Mutants of a minibinder against a TNase-like protein

The target is a TNase-like domain-containing protein from Gammaproteobacteria.

Target sequence: MFKTHPLNTLFLSLIVSTKACFGEESLPVFARVVSVYDGDTFRVDIESWPRFLGKDLPIRVKGVDTPEMKGKCLLERKKAREAKEYTTYFLKSSKTVTLSNLERGKFFRVLADVEVAGRNLSRELIERELGVPY

Starting binder: MSKFEKKLYKELKKQRKKVKKRGKKDPELMEKFEEAYQEVIDANENGAYPNVIVELYKEFLKLAEELLQ

The two are predicted to dock like this:
Amino acid sequence: MFKTHPLNTLFLSLIVSTKACFGEESLPVFARVVSVYDGDTFRVDIESWPRFLGKDLPIRVKGVDTPEMKGKCLLERKKAREAKEYTTYFLKSSKTVTLSNLERGKFFRVLADVEVAGRNLSRELIERELGVPY
Amino acid sequence: MSKFEKKLYKELKKQRKKVKKRGKKDPELMEKFEEAYQEVIDANENGAYPNVIVELYKEFLKLAEELLQ
Repeated sequence: MFKTHPLNTLFLSLIVSTKACFGEESLPVFARVVSVYDGDTFRVDIESWPRFLGKDLPIRVKGVDTPEMKGKCLLERKKAREAKEYTTYFLKSSKTVTLSNLERGKFFRVLADVEVAGRNLSRELIERELGVPY
Repeated sequence: MSKFEKKLYKELKKQRKKVKKRGKKDPELMEKFEEAYQEVIDANENGAYPNVIVELYKEFLKLAEELLQ
């Protein structure tokens, strides 16, 4: 006696609705630095992107929070300048930087993992006590 | 909506309008174009990475340019 339960077919079809493609690992994007605002924020040109999207694009470094340039205490402002100086040094050590795992951030910025020559900027900032994990 | 998304949607709508107004009559190519348009929108609404959205936009633009030859 072969009996099928049509309800089982309906439940299986409801599970199939997945959006797996949008969660794929992104390929790295190569960018040229335009300006540095502070330790965790800078602007780039991405020449491989359509110009209306890739020119003067603000980037927020993922995984780190650096001190505010306009902080209330002298120590915070000093650390903020040191973080900005290190980030500037790090980003300028190569003509291009590598951006990966791009996400959409608040404040109309693109969030990215930032690397130069295999070194990760957020990790370097945290190891130097110029930022905290975020 | 982010500035990235505002710029993207503005450009998508501009190109789609241009193709519908001036594009050559090719029903199969037009169907592929409309699917590519929708793919960009769907990817953005489903939270795809910005670089993935950019690659989908490039495919959309390629079809737009083909229709506008």

All structures and outcomes here are computed predictions, untested by experiment.

1. The starting binder, our first parent, receives E to Q at position 5 and V to N at position 54. E5, in helix 1, forms a salt bridge with target R104; V54, in helix 3, rests on target W49 and P50. The mutant scores far below the parent. No reliable pose emerges, perhaps because Q lacks the charge and N is too polar for those rings.

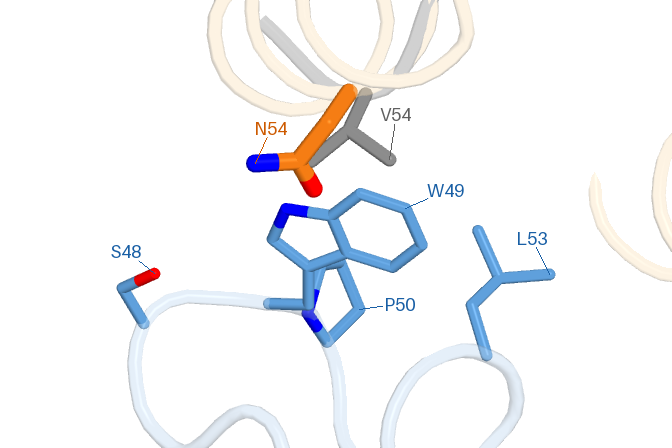
V to N at position 54, overlaid on the parent's pose by target W49 and P50, with the old side chain gray, the new orange and the target blue. Here and below, any dashes link polar atoms that lie close in one sampled model; the discussion ignores those that don't recur across predictions.

2. Three changes come together: S to P at position 2, A to V at 48 and K to A at 58. Loop residue S2 grazes target F108, loop residue A48 touches target F22 and makes a backbone hydrogen bond to R104, and K58 in helix 3 bonds to the target's S48 backbone. The set is predicted to destabilize the complex. Placement is uncertain, though alanine cannot supply lysine's bond.

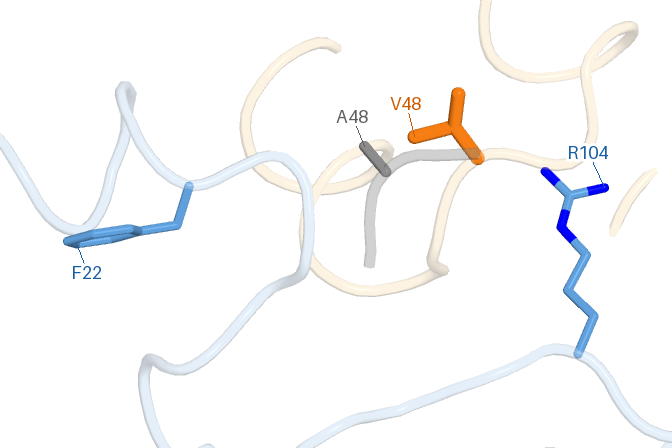
A to V at position 48, beside target F22 and R104.

3. N to S at position 44 accompanies N to Y at 51. N44, in helix 2, hydrogen-bonds to target R104, and N51, in helix 3, lies against target L102. This pair scores well below the parent, without a dependable pose. Tyrosine may be too bulky here.

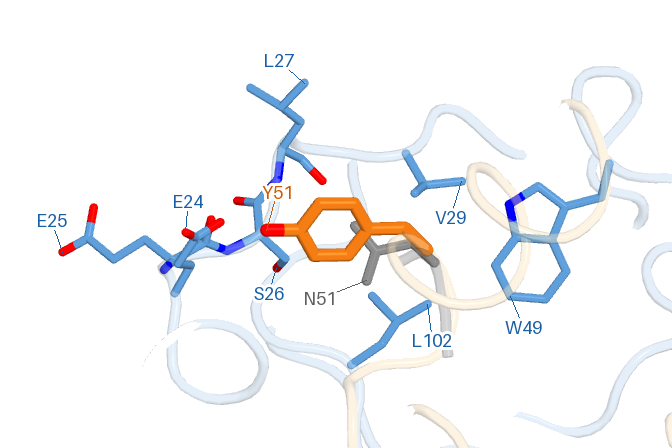
N to Y at position 51, overlaid on the parent's pose near target L27, W49 and L102.

4. Next come M to K at position 1, F to L at 4 and L to E at 8. M1 has no lasting contact; in helix 1, F4 touches target L53 and L8 brushes F52 and L53. Strong destabilization is predicted, and docking is uncertain. A smaller side chain and a new charge probably suit this greasy patch poorly.

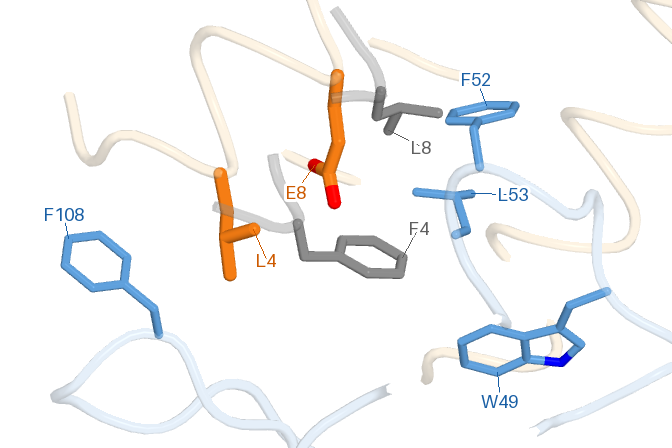
F to L at position 4 and L to E at 8, overlaid on the parent's pose near target F52 and L53.

5. This mutant carries E to F at position 5, V to I at 54 and Y to H at 57. The old residues meet target R104, W49/P50 and P50/F52, respectively. It falls far below the parent and finds no settled pose. Losing the salt bridge or shrinking the ring at 57 could each contribute.

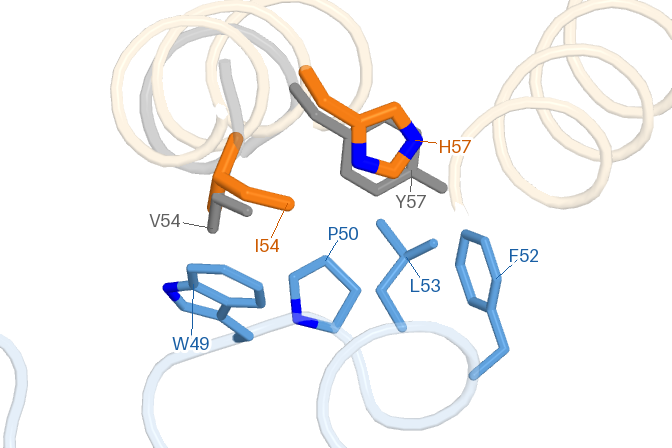
V to I at position 54 and Y to H at 57, near target W49, P50 and F52.

6. Helix 1 takes K to I at positions 3 and 7, where the lysines lie on target F108 and F52, respectively. The result scores below the parent. Its pose is unreliable; a long, flexible lysine may drape over an aromatic ring better than branched isoleucine.

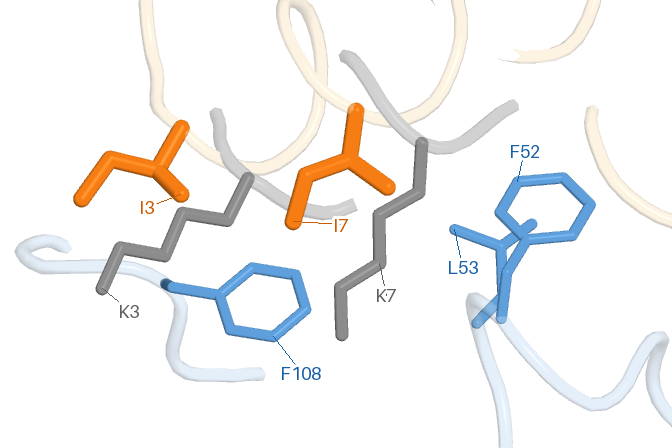
K to I at positions 3 and 7, near target F108 and F52.

7. The changes are N to T at position 44, Y to E at 49 and P to L at 50. N44 bonds to target R104, loop residue Y49 covers target E25, S26 and L102, and P50, opening helix 3, touches target L102 through R104. The mutant scores far above the parent and replaces it. T44 keeps a backbone bond to R104, while E49 hydrogen-bonds to S26 and the L102 backbone. L50 additionally reaches target W49 and V110 and bonds backbone to backbone with L102, plausibly using the amide hydrogen that proline lacks. Binder N51 gains a bond to W49. No single change can be credited.

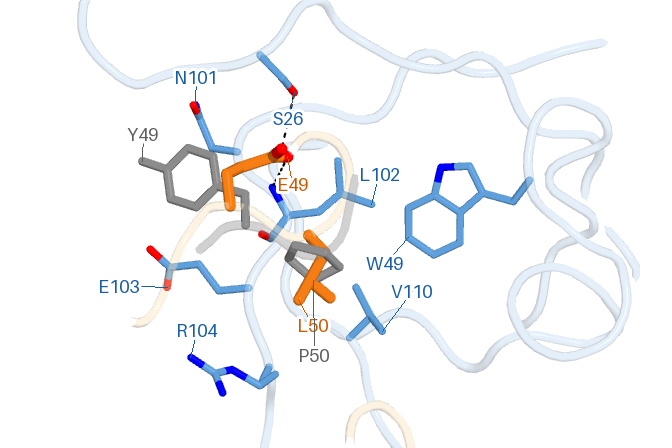
P to L at position 50 and Y to E at 49, among target S26, W49, L102 and V110.

8. Here we have K to F at position 3, E to G at 49 and L to F at 50. K3 rests on target F108, while E49 and L50 both bond to the target's L102 backbone. The combination is predicted to destabilize the complex greatly. F3 gains a backbone bond with target F107, but G49 only skims E25, and F50 keeps its packing without the L102 bond. The losses around L102 probably outweigh the gain.

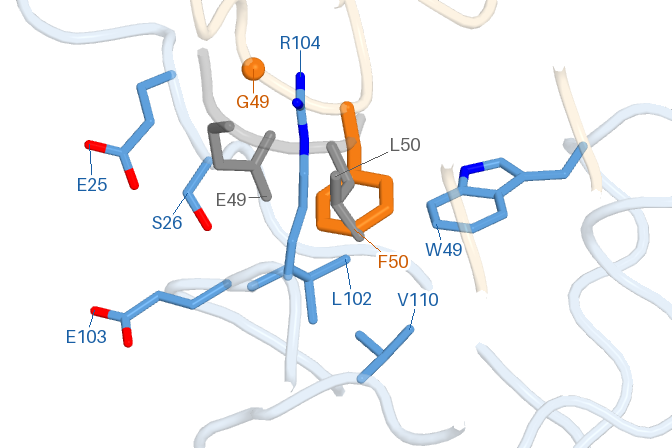
L to F at position 50 and E to G at 49, near target E25, S26 and L102.

9. K to M at position 3, over target F108, is paired with T to R at 44, whose backbone bonds to target R104. The pair is predicted to stabilize the complex and becomes the parent. M3 lies against F107 and F108 and forms a backbone bond with F107. Binder F4 now reaches target L57 and V110, and K7 reaches F108. Since R44 hardly meets R104, better seating of helix 1 is the likelier explanation, though neither change is tested alone.

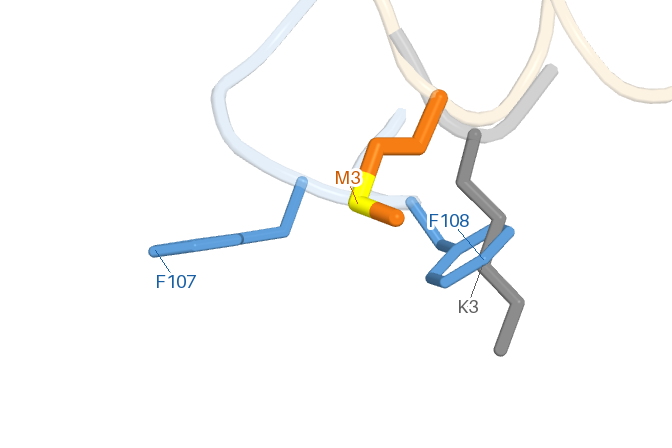
K to M at position 3, beside target F107 and F108.

10. S to A at position 2 joins L to E at 50 and V to I at 52. S2 now touches target R104, L50 sits against target L102 through R104 and V110, and V52 in helix 3 grazes target E25. The mutant scores far lower, with no trustworthy pose. Burying a carboxylate in leucine's place is probably costly.

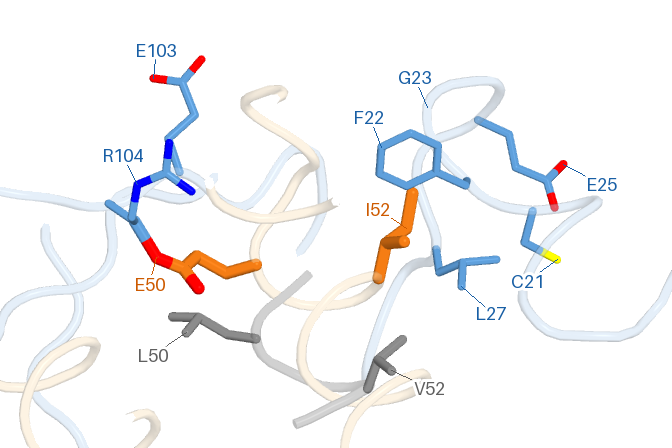
L to E at position 50 and V to I at 52, near target E25, L27, E103 and R104.

11. We next see L to P at position 8, L to I at 50 and K to E at 58. L8 touches target L53, L50 bonds to target L102, and K58 meets target S48 and P50. The prediction is a much less stable complex, with uncertain placement. Proline may disrupt helix 1, and glutamate cannot donate lysine's hydrogen bond.

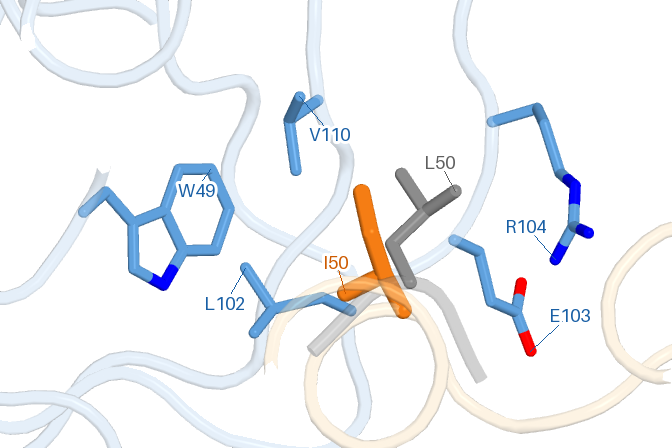
L to I at position 50, overlaid on the parent's pose near target W49, L102 and V110.

12. E to I at position 5 comes with V to I at 52. E5 pairs with target R104, and V52 brushes target E25. This mutant lands far below the parent. I52 reaches target L27 and I5 still touches R104, but the salt bridge and binder A48's backbone bond disappear. Binder R44 now lies near R104, suggesting repulsion with no acid to offset it.

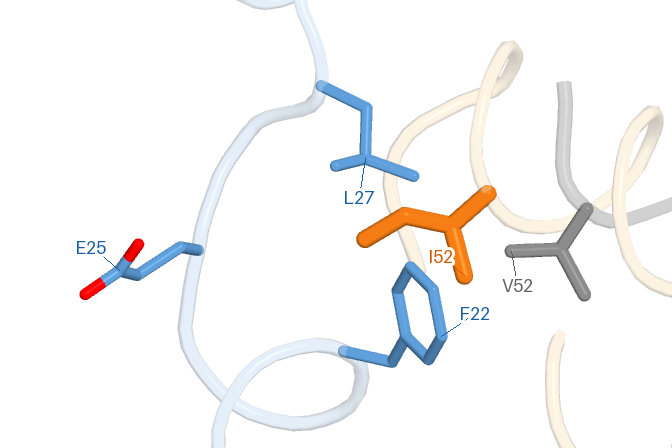
V to I at position 52, near target F22, E25 and L27.

13. The changes are S to T at position 2, against target R104, and E to R at 49, against target S26, N101 and L102. Marked destabilization is predicted. T2 keeps its contact, but R49 only skims the surface, binder L50 loses its hold on L102, and N51 loses its bond to target W49. The charge reversal likely unseats this stretch.

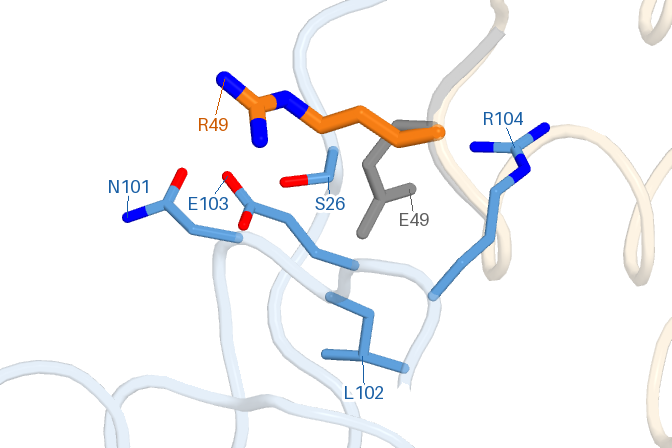
E to R at position 49, with the parent overlaid on the new pose near target S26, N101 and L102.

14. Helix 1 receives L to R at position 8 and E to Q at 11, which touch target L53 and F52, respectively. The mutant scores well below the parent and cannot be placed reliably. As with glutamate earlier, a charge at 8 may fit poorly beside L53.

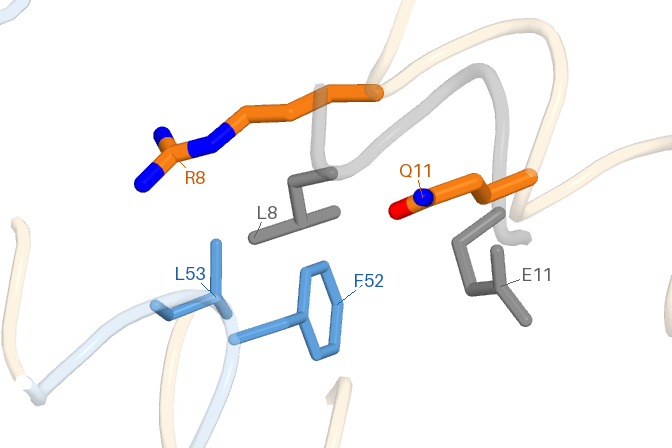
L to R at position 8 and E to Q at 11, overlaid on the parent's pose by target F52 and L53.

15. This set is E to Y at position 5, E to D at 49 and K to I at 58. The old residues bond to target R104, the L102 backbone and the S48 backbone, respectively. It scores far below the parent. D49 retains its bond but stops packing against N101 and L102. Y5 and I58 keep only packing, and binder A48 loses its R104 bond, so missing polar links are a plausible cause.

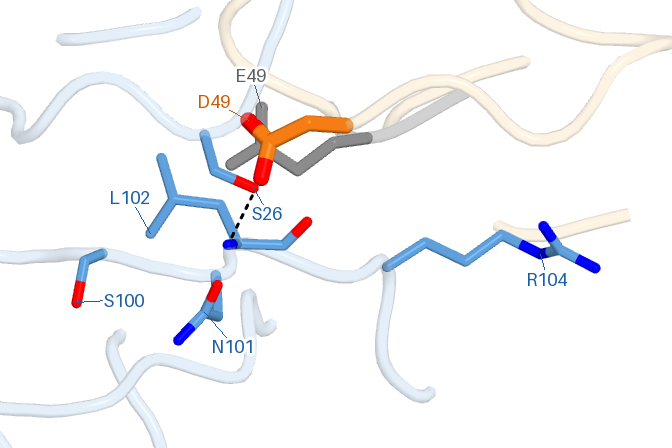
E to D at position 49, near target S26, N101 and L102.

16. K to D at position 7 joins V to I at 54 and K to M at 58. K7 covers target F52 and F108, V54 touches target W49, and the lysines bond to the F52 and S48 backbones. These changes are predicted to destabilize the complex severely. No clear pose results; neither replacement for lysine offers its hydrogen-bond donor.

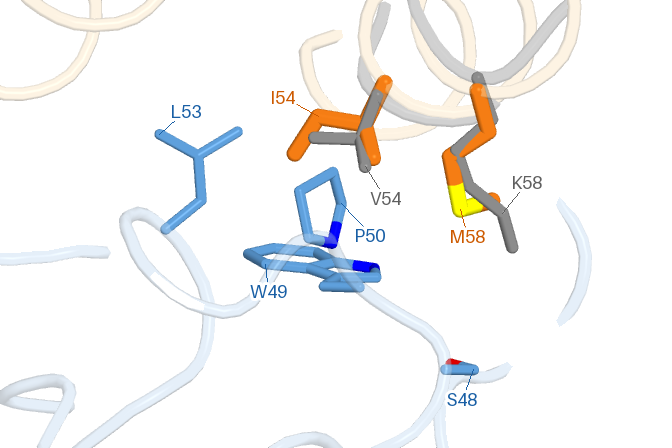
K to M at position 58 and V to I at 54, near target S48, W49 and P50.

17. E to D at position 49 and L to I at 50 alter the neighbors that bond to target L102. Conservative as they are, the mutant scores far lower. D49 only bonds to target S26, and I50 touches just E103 and R104. Shorter reach and earlier branching apparently cost the grip on L102 and V110.

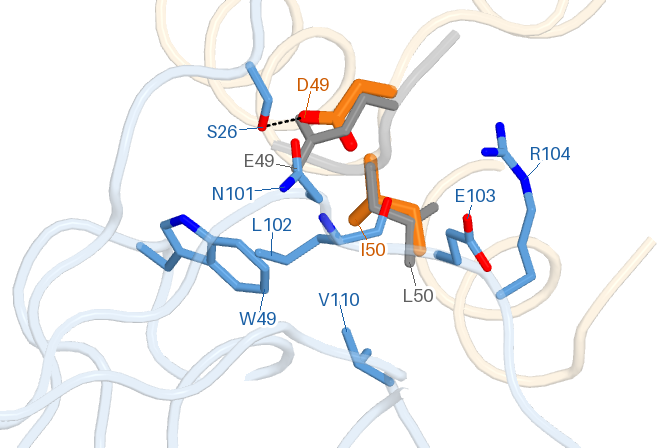
L to I at position 50 and E to D at 49, near target S26, L102 and R104.

18. Here the changes are F to E at position 4, E to F at 49 and N to G at 51. F4 nestles among target W49, L53, L57 and V110, E49 bonds to target L102, and N51 bonds to target W49 and the L27 backbone. A large drop in predicted stability follows, with no credible pose. Charge in a hydrophobic pocket and lost polar side chains could both be responsible.

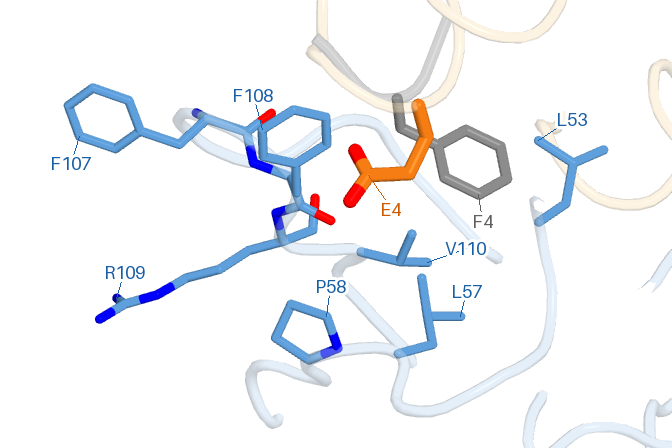
F to E at position 4, overlaid on the parent's pose near target L53, L57 and V110.

19. F to M at position 4 accompanies A to Q at 48 and K to L at 58. F4 occupies the hydrophobic pocket, A48 bonds to target R104, and K58 to target S48. The mutant scores far below the parent. M4 keeps the pocket contacts and adds F108, and Q48 keeps its backbone bond. However, L58 loses the S48 bond, and binder S2 and L50 slip off R104. The contacts only partly explain so large a drop.

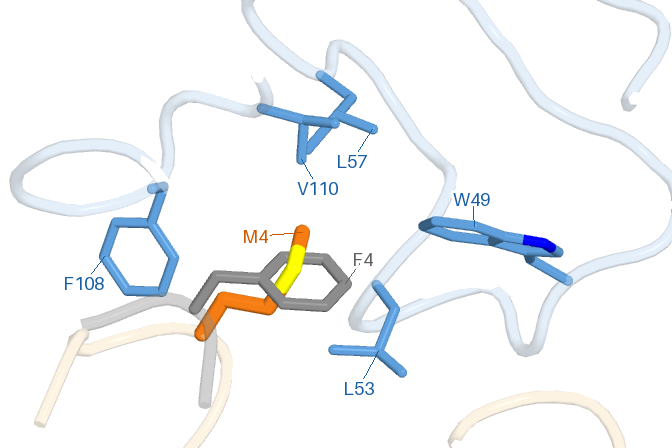
F to M at position 4, among target W49, L53, L57, F108 and V110.

The best design is mutant 9, which scores far above the start and has a confidently predicted interface. It carries K to M at position 3, N to R at 44, Y to E at 49 and P to L at 50.

Final binder: MSMFEKKLYKELKKQRKKVKKRGKKDPELMEKFEEAYQEVIDARENGAELNVIVELYKEFLKLAEELLQ

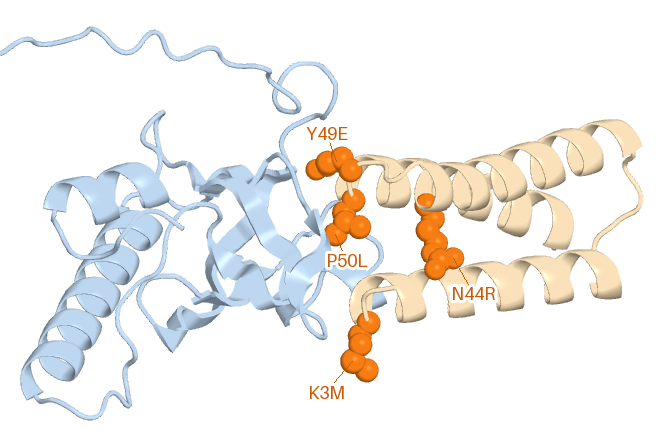
The final complex, with the target pale blue, the binder pale orange and side chains differing from the start as orange spheres.

The predictions favor a binder that combines hydrophobic packing with hydrogen bonds to the target's backbone, although every mutant mixes changes and individual preferences remain inferences. In helix 1, they favor M3 on target F107 and F108, aromatic F4 in the pocket formed by W49, L53, L57 and V110, and nonpolar L8 on L53. An acid at binder position 5 complements target R104.

Around target L102, the favored binder residues are E49, with its length and charge, and L50, with its nonpolar shape and free backbone amide. Binder N51 bonds to target L27 and W49, while V54 and Y57 cover target W49, P50 and F52. Lysines at binder positions 7 and 58 supply bonds to the target's F52 and S48 backbones.

The predictions argue against charges at binder positions 4, 8 and 50, proline within helix 1, and giving up E5 or K58. Even close substitutes at 49 and 50 appear only in poorer mutants, which suggests that this site needs the right reach and shape as well as the right chemistry.